Student: The target is an HTH cro/C1-type domain-containing protein from Bradyrhizobium.

Target sequence: MSELRAATRQPTARTGIIEFDGARGIVSIPCTISDVSGTGARLKLDWSLSFPKEAALIFADGLRKPCRVAWQKRRLLGVAFADGVASLDEQALMMTEAEQALHRQHIGAQVRGAREARGYTELQIANFIGVSPDYVSRAENGEVSIPLHQLTHIADLLLVDLDSLVAGPPSIGLPTASEVELAAE

Starting binder: MSEEEEEEIDKLIFEFMSELQKRGASTKFINLANEIIVEALQGKESPETIRALMNKILRYFEKQQ

Here is the predicted structure of the unmutated complex.
């Protein structure tokens, strides 16, 4: 049973389609979806084409996400979902189990950090959202998914933007200011 | 197509698209250029044909200025 969970670093290569409005209809280009978060995706293209700002990303299961091209570097393309943070149902369609686990861990860490910054205990959060302290602890450790309505309540309590809790790590989210400057050159 | 040809074509595409952006091509024009190049790639056109298409696109862009 040493299936090498350490080999979870192998690429999460999936096929997808990026679409944009062309002169005579929609142009559809195959791509590889290398990283996905609730806010966006990183794509690898077969060719270093230039893309318009507005596009749509189509996943292999048919899910269509309108998106905005955030940056491009050669064959790599970073897109942000134009309709906001993907729902948990959409995330389950877009992400592998490994990606979902990393995303849960990231959200949990953001919640813990925001909670500790306000000086709240796990019990106080649990009381506010109507759950057990054990559930809060497991959620902060990424062991369970936090439904969007609970995240909204937590964000309100902690006086933070919901997007700050769910945004993906920089490696799978939008580029840094440095990356944007490099792409603009 | 060989790996060498793929890399040559990719360099051409990257340089061409960068050139259009540097010349201030509009989003609409870049989309047209993308459409033409994608069609040629899907048709498995030769590097020579793709280069000729790029030159035609550049001349067309210059005439619209």
């Amino acid at each position: 049973m040493s299936e090498l969970r350490a080999a979870t670093r192998q690429p999460t290569a999936r096929t997808g389609i990026i679409e944009f409005d062309g002169a005579r209809g929609i142009v559809s280009i195959p791509c590889t979806i290398s990283d996905v978060s609730g806010t966006g995706a990183r794509l690898k293209l077969d060719w270093s084409l230039s893309f318009p700002k507005e596009a749509a990303l189509i996943f292999a299961d048919g899910l269509r996400k309108p998106c905005r091209v955030a940056w491009q570097k050669r064959r790599l393309l970073g897109v942000a979902f134009a309709d906001g943070v993907a729902s948990l149902d959409e995330q389950a369609l877009m992400m592998t189990e490994a990606e979902q686990a990393l995303h849960r861990q990231h959200i949990g860490a953001q919640v813990r950090g925001a909670r500790e910054a306000r000086g709240y205990t796990e019990l106080q959060i649990a009381n506010f959202i109507g759950v057990s302290p054990d559930y809060v602890s497991r959620a902060e450790n990424g062991e369970v998914s936090i439904p969007l309505h609970q995240l909204t309540h937590i964000a309100d309590l902690l006086l933070v933007d919901l997007d700050s809790l769910v945004a993906g790590p920089p490696s799978i989210g939008l580029p840094t200011a440095s990356e944007v400057e490099l792409a603009a050159e | 197509m060989s790996e060498e040809e793929e890399e040559e074509i990719d360099k051409l595409i990257f340089e061409f698209m960068s050139e259009l952006q540097k010349r201030g091509a509009s989003t609409k024009f870049i989309n047209l250029a993308n459409e033409i190049i994608v069609e040629a790639l899907q048709g498995k056109e030769s590097p020579e044909t793709i280069r000729a298409l790029m030159n035609k696109i550049l001349r067309y862009f210059e005439k619209q200025q």

Tutor: All the structures and binding effects here come from prediction, not from measurement.

Student: What do K11->E and N31->V do to the binder?

Tutor: Together they are predicted to boost binding, and this mutant becomes the running best. On helix 1, K11 only grazes the target's R74, whereas E11 forms a salt bridge with it, although binder D10 loses its own. On helix 2, V31 gives up N31's hydrogen bond to the backbone of target D21, but keeps the packing on F20 and P52 and adds G22. Binder N34 and V38 each lose some packing. Complementary charge and a nonpolar side chain on a nonpolar patch could both help.

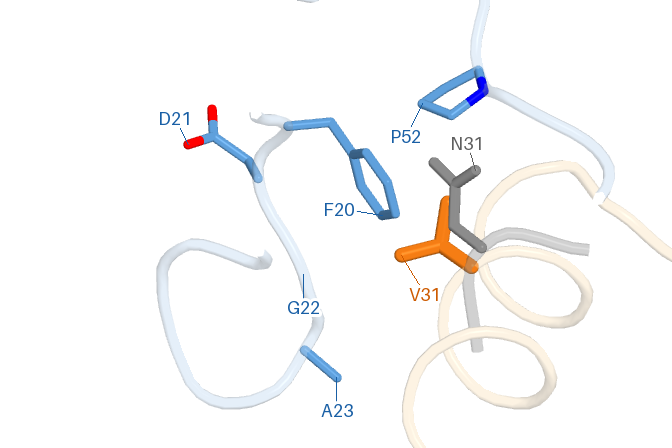
N31->V beside target F20, D21, G22, A23 and P52, with the old side chain gray, the new one orange and target residues blue. Throughout, dashed lines are the polar contacts of just the one model drawn; a bond that most other predictions lack is treated as absent in the text.

Student: What about adding D10->I and E35->M?

Tutor: The calculation strongly disfavors them. Binder D10 packs on the target's W47 and R75, hydrogen-bonds to S48 and pairs with R75's charge. Binder E35 touches target G22 and V27, hydrogen-bonds to the A23 backbone and forms a salt bridge with R24. Nonpolar replacements cannot supply those polar links, a possible reason why no reliable pose emerges.

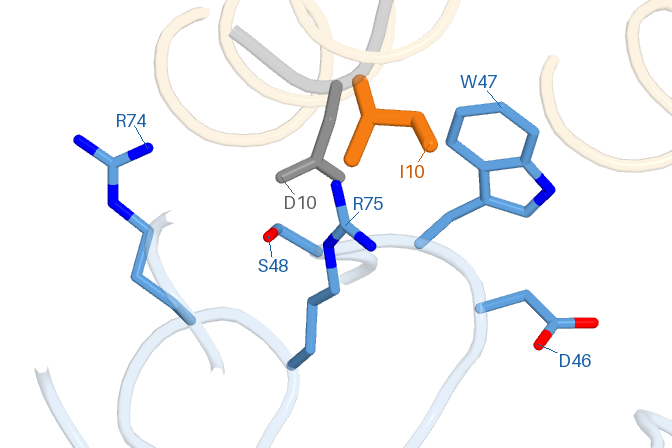
D10->I laid onto the earlier pose, near target W47, S48, R74 and R75.

Student: And N34->Q with E39->R?

Tutor: That pair is predicted to diminish binding. In the running best, N34 hydrogen-bonds to the backbone of target S50, and E39 forms a salt bridge with target R24. Glutamine may be too long for the first link, and arginine may repel R24, but the mutant's placement is too uncertain to tell.

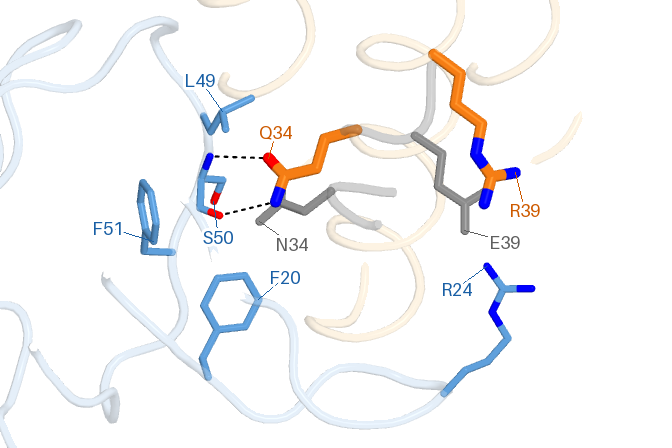
N34->Q and E39->R with target F20, R24, L49, S50 and F51.

Student: How do I13->V and I30->E fare?

Tutor: They are predicted to diminish binding sharply. Binder I13 rests against the target's W47, S48 and L49, and I30 against S50. Valine offers less nonpolar surface, and glutamate puts a charge in place of a hydrocarbon. With no dependable pose, both explanations remain guesses.

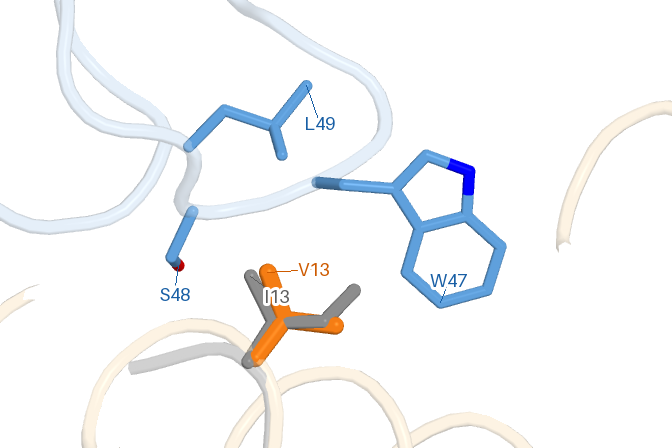
I13->V overlaid on the earlier pose, beside target W47, S48 and L49.

Student: What happens with M17->L and V31->A?

Tutor: This mutant is heavily disfavored by the calculation, and its position on the target is unresolved. M17 lies against target L49 and S50, while V31 covers F20, G22 and P52. Alanine may be too small for that patch, and branched leucine may fit differently from flexible methionine.

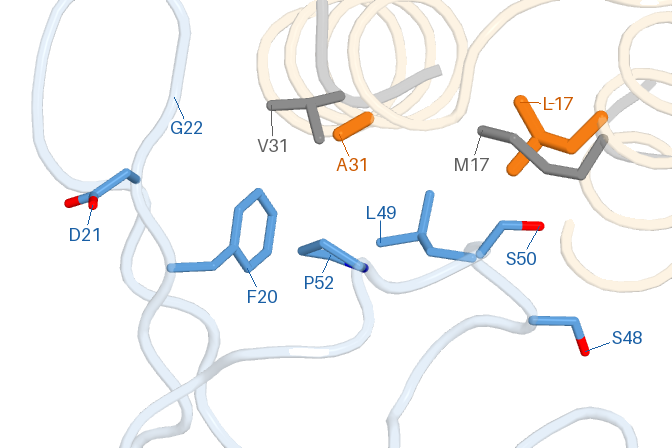
V31->A and M17->L laid onto the earlier pose, with target F20, G22, L49, S50 and P52.

Student: Suppose N34->Q comes with E35->Q.

Tutor: The combination is predicted to diminish binding. Glutamine at 35 can still hydrogen-bond, but lacks the charge that pairs E35 with target R24. Glutamine at 34 again lengthens the side chain that meets the backbone of target S50. Both mutants carrying Q34 lack a trustworthy pose, which casts suspicion on it without isolating it.

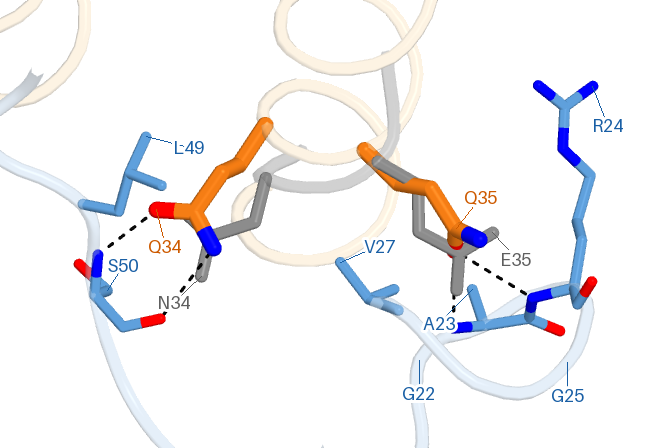
E35->Q and N34->Q near target A23, R24, V27, L49 and S50.

Student: What about D10->V and V31->Y?

Tutor: The calculation disfavors them by a wide margin and settles on no clear pose. Valine cannot reproduce D10's hydrogen bonds to target S48 or its salt bridge with R75. Tyrosine is much bulkier than V31 and may crowd the target around F20 and G22.

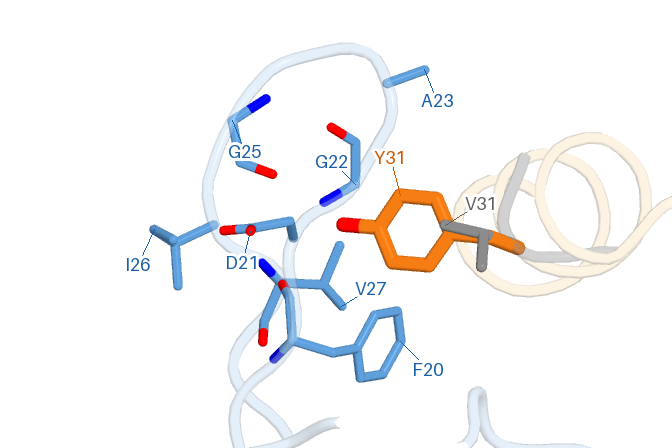
V31->Y superimposed on the earlier pose, near target F20, D21, G22 and A23.

Student: And D10->E with Q21->E?

Tutor: These are predicted to diminish binding, although little changes at the interface. Binder E10 retains the packing on target W47 and R75 and the hydrogen bonds to S48, while its salt bridge moves from R75 to R74. Binder E21 hydrogen-bonds to target S50, as Q21 does. The contacts offer no clear explanation.

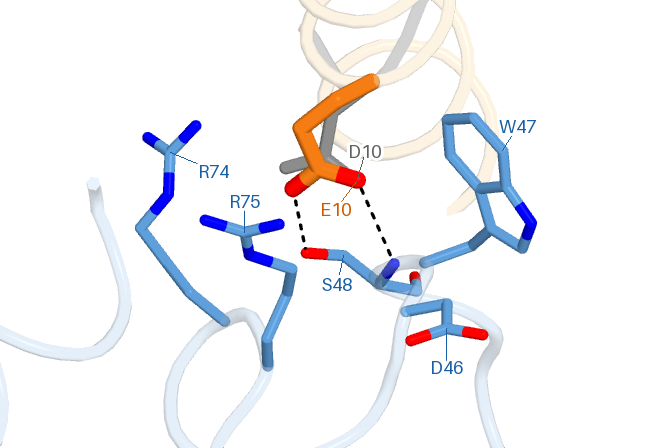
D10->E among target D46, W47, S48, R74 and R75.

Student: How does E35->D do alongside I37->L?

Tutor: The pair is strongly disfavored by the calculation. Aspartate keeps E35's charge but has less reach toward target A23, R24 and V27. Leucine rearranges the branching with which I37 meets target L49. Either might spoil the fit, though there is no credible pose in which to check.

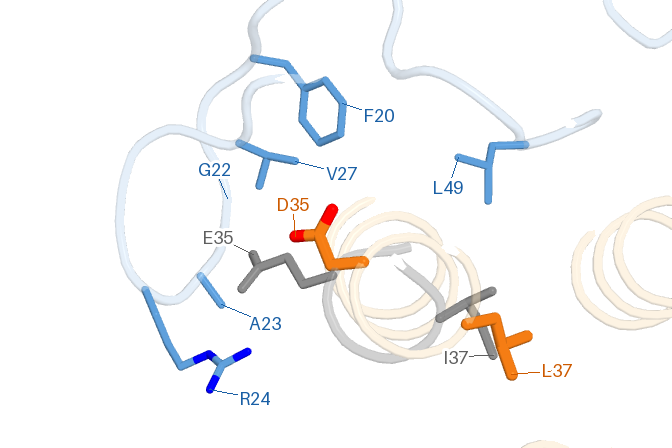
E35->D and I37->L laid onto the earlier pose, with target A23, R24, V27 and L49.

Student: What do E7->G and E35->T give?

Tutor: They are predicted to diminish binding greatly, and the binder's placement is uncertain. Both remove acids that pair with target arginines, E7 with R75 and E35 with R24. Glycine also tends to destabilize helices, which could add to the cost.

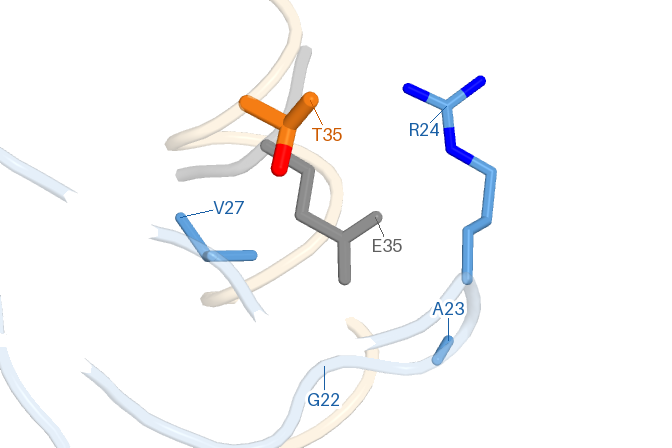
E35->T beside target G22, A23, R24 and V27.

Student: And M17->N with E35->D?

Tutor: The calculation disfavors this mutant. N17 trades methionine's packing on target L49 and S50 for a hydrogen bond to the S48 backbone. D35 still bonds to the backbone of target A23, but loses G22, V27 and the salt bridge with R24, consistent with its shorter reach. Elsewhere, binder N34 and V38 gain packing, while F14 loses target S48 and Q21 loses its bond to target S50.

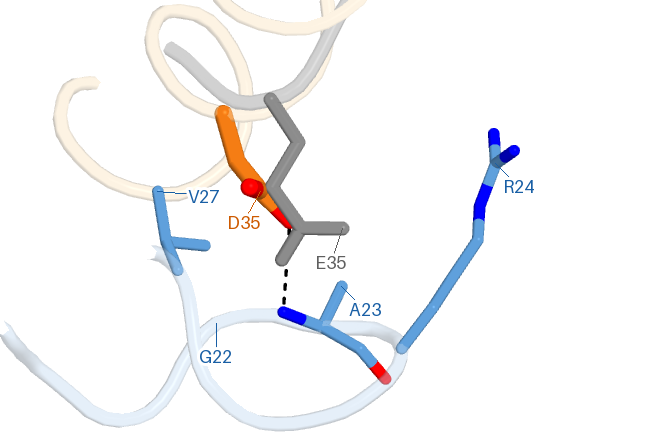
E35->D with target G22, A23, R24 and V27.

Student: What about Q21->E with N34->S?

Tutor: This pairing is predicted to boost binding and becomes the running best, with E11 and V31 carried along. Both new side chains preserve hydrogen bonds to target S50, with S34 meeting its backbone. Binder E35 gains a bond to the backbone of target R24, and V38 regains packing on target L49. Compact serine may let helix 2 settle better. Since E21 also appears in a disfavored mutant, S34 is the tempting explanation, but it is never tested alone.

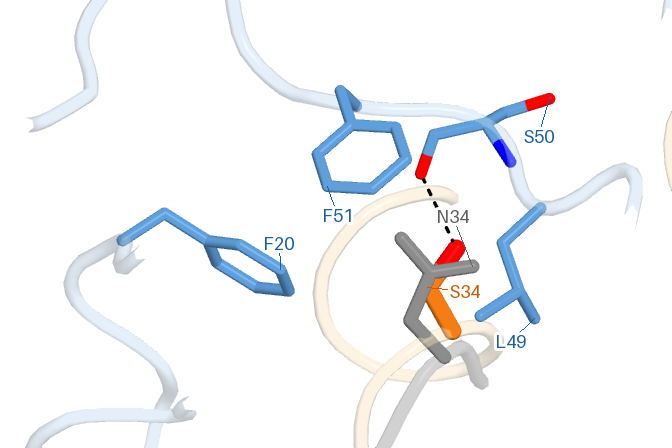
N34->S beside target F20, L49, S50 and F51.

Student: From there, what do I30->L and V31->S do?

Tutor: They are predicted to diminish binding substantially. Binder residue 30 only brushes target S50 in either form. S31 keeps valine's contact with target P52 but loses F20, and binder M17 loses target L49. A small polar side chain probably covers the aromatic ring poorly, though L30 may also contribute.

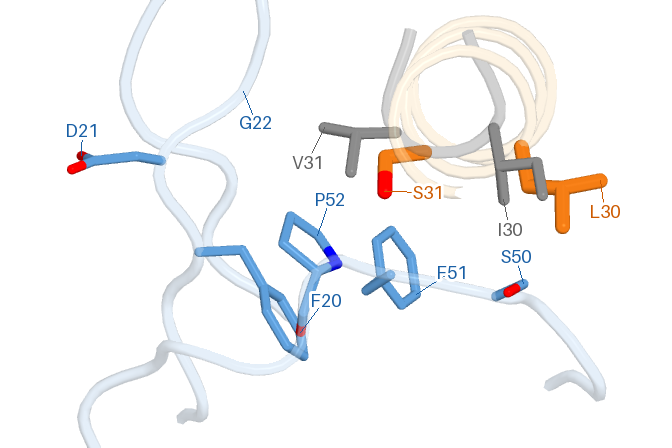
V31->S and I30->L near target F20, G22, S50, F51 and P52.

Student: How about L32->G and L41->A?

Tutor: The calculation strongly disfavors them, leaving no reliable pose. Binder L32 scarcely meets target A23, but glycine there could loosen helix 2. Binder L41 rests on target W47, and alanine would probably leave part of that large ring uncovered.

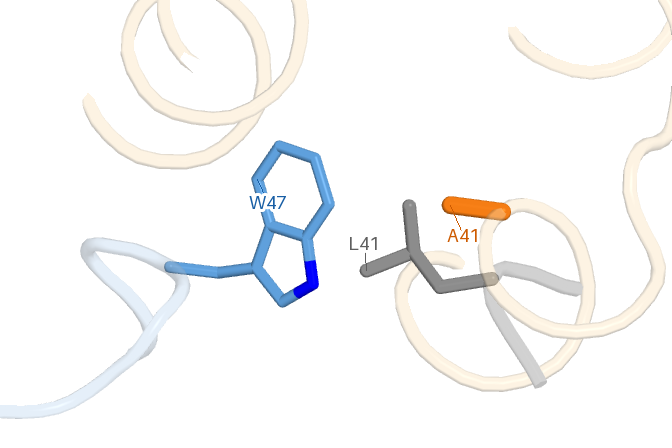
L41->A laid onto the earlier pose, beside target W47.

Student: And F14->Y with E35->V?

Tutor: These are predicted to diminish binding markedly. Tyrosine adds a hydroxyl to the ring that lies against target S48 and R74. Valine removes E35's means of bonding to the backbone of target A23 and R24 and of pairing with R24's charge. That looks like the larger chemical loss, but the pose is too doubtful to confirm it.

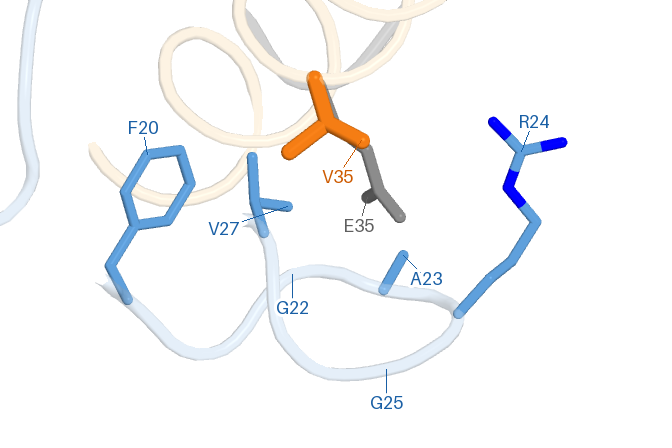
E35->V overlaid on the earlier pose, near target G22, A23, R24 and V27.

Student: What happens with E11->Q and E21->V?

Tutor: The mutant is heavily disfavored by the calculation and has no well-defined pose. Q11 lacks the charge for E11's salt bridge with target R74, and V21 lacks a polar group for the hydrogen bond to target S50. Either loss could matter.

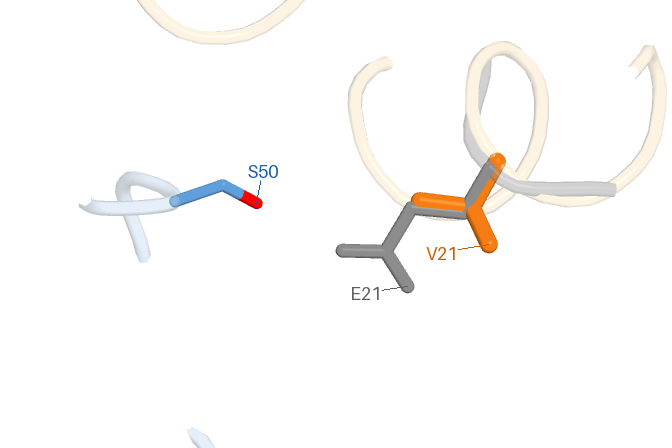
E21->V laid onto the earlier pose, beside target S50.

Student: What about T27->R and V38->F?

Tutor: They are predicted to boost binding greatly, making this mutant the running best. F38 keeps valine's packing on target I29 and L49 and extends to P30. T27 has no consistent contact, and R27 only skims target S50, F51 and P52. Binder V31 gains target F51, while F14 loses S48 and M17 loses L49 and S50. The larger ring plausibly fills a nonpolar patch better, though arginine's share cannot be separated out.

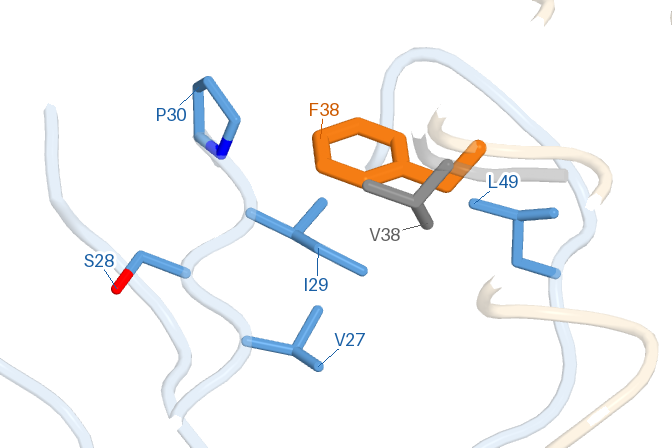
V38->F with target V27, S28, I29, P30 and L49.

Student: And E35->T with F38->S on that design?

Tutor: The calculation strongly disfavors them, and the binder shifts on the target. T35 keeps only target V27, losing G22 and the hydrogen bond to A23's backbone. S38 hardly reaches target I29 and L49 and loses P30. Binder I13 also loses target S48 and L49, and V31 loses F51. The smaller side chains probably leave helix 2 poorly anchored.

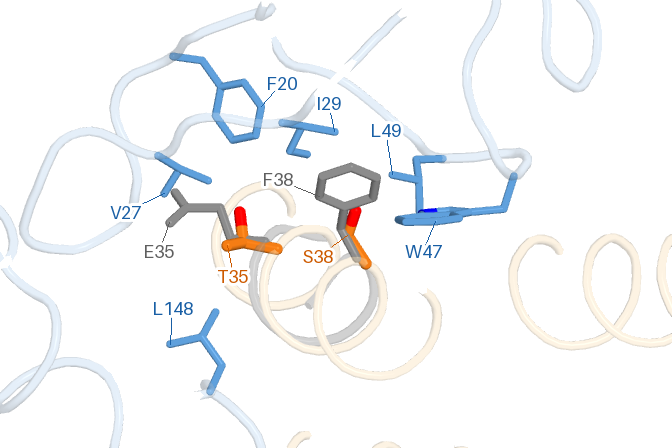
E35->T and F38->S, with the old binder laid onto the new pose, near target F20, V27, I29, W47 and L49.

Student: Which design comes out best overall?

Tutor: The one carrying K11->E, Q21->E, T27->R, N31->V, N34->S and V38->F. Its modelled interface is confident, and it is predicted to bind far better than the starting design.

Final binder: MSEEEEEEIDELIFEFMSELEKRGASRKFIVLASEIIFEALQGKESPETIRALMNKILRYFEKQQ

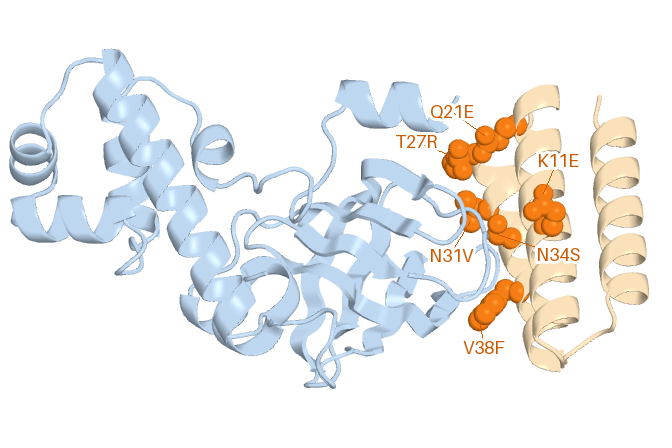
The whole final complex, with the target pale blue, the binder pale orange and side chains that differ from the start as orange spheres.

Student: So what does this target want from a binder?

Tutor: The predictions favor nonpolar coverage flanked by acids. Binder I9, I13 and L41 cover target W47, while I13, I37 and F38 meet L49. A large ring at 38 also reaches target I29 and P30, and a compact nonpolar side chain at 31 suits target F20, F51 and P52.

Among the polar contacts, they favor binder D10 for target S48 and R75, E11 for R74 and E39 for R24. A small hydrogen-bonding side chain at 34 meets the backbone of target S50, and glutamate at 35 reaches that of A23. Every mutant replacing D10 or E35 is disfavored.

The predictions argue against removing those acids, shrinking the nonpolar anchors, placing glycine in the helices, or using tyrosine at 31 or glutamine at 34. Because the mutations all come in pairs, each single-position preference remains an inference.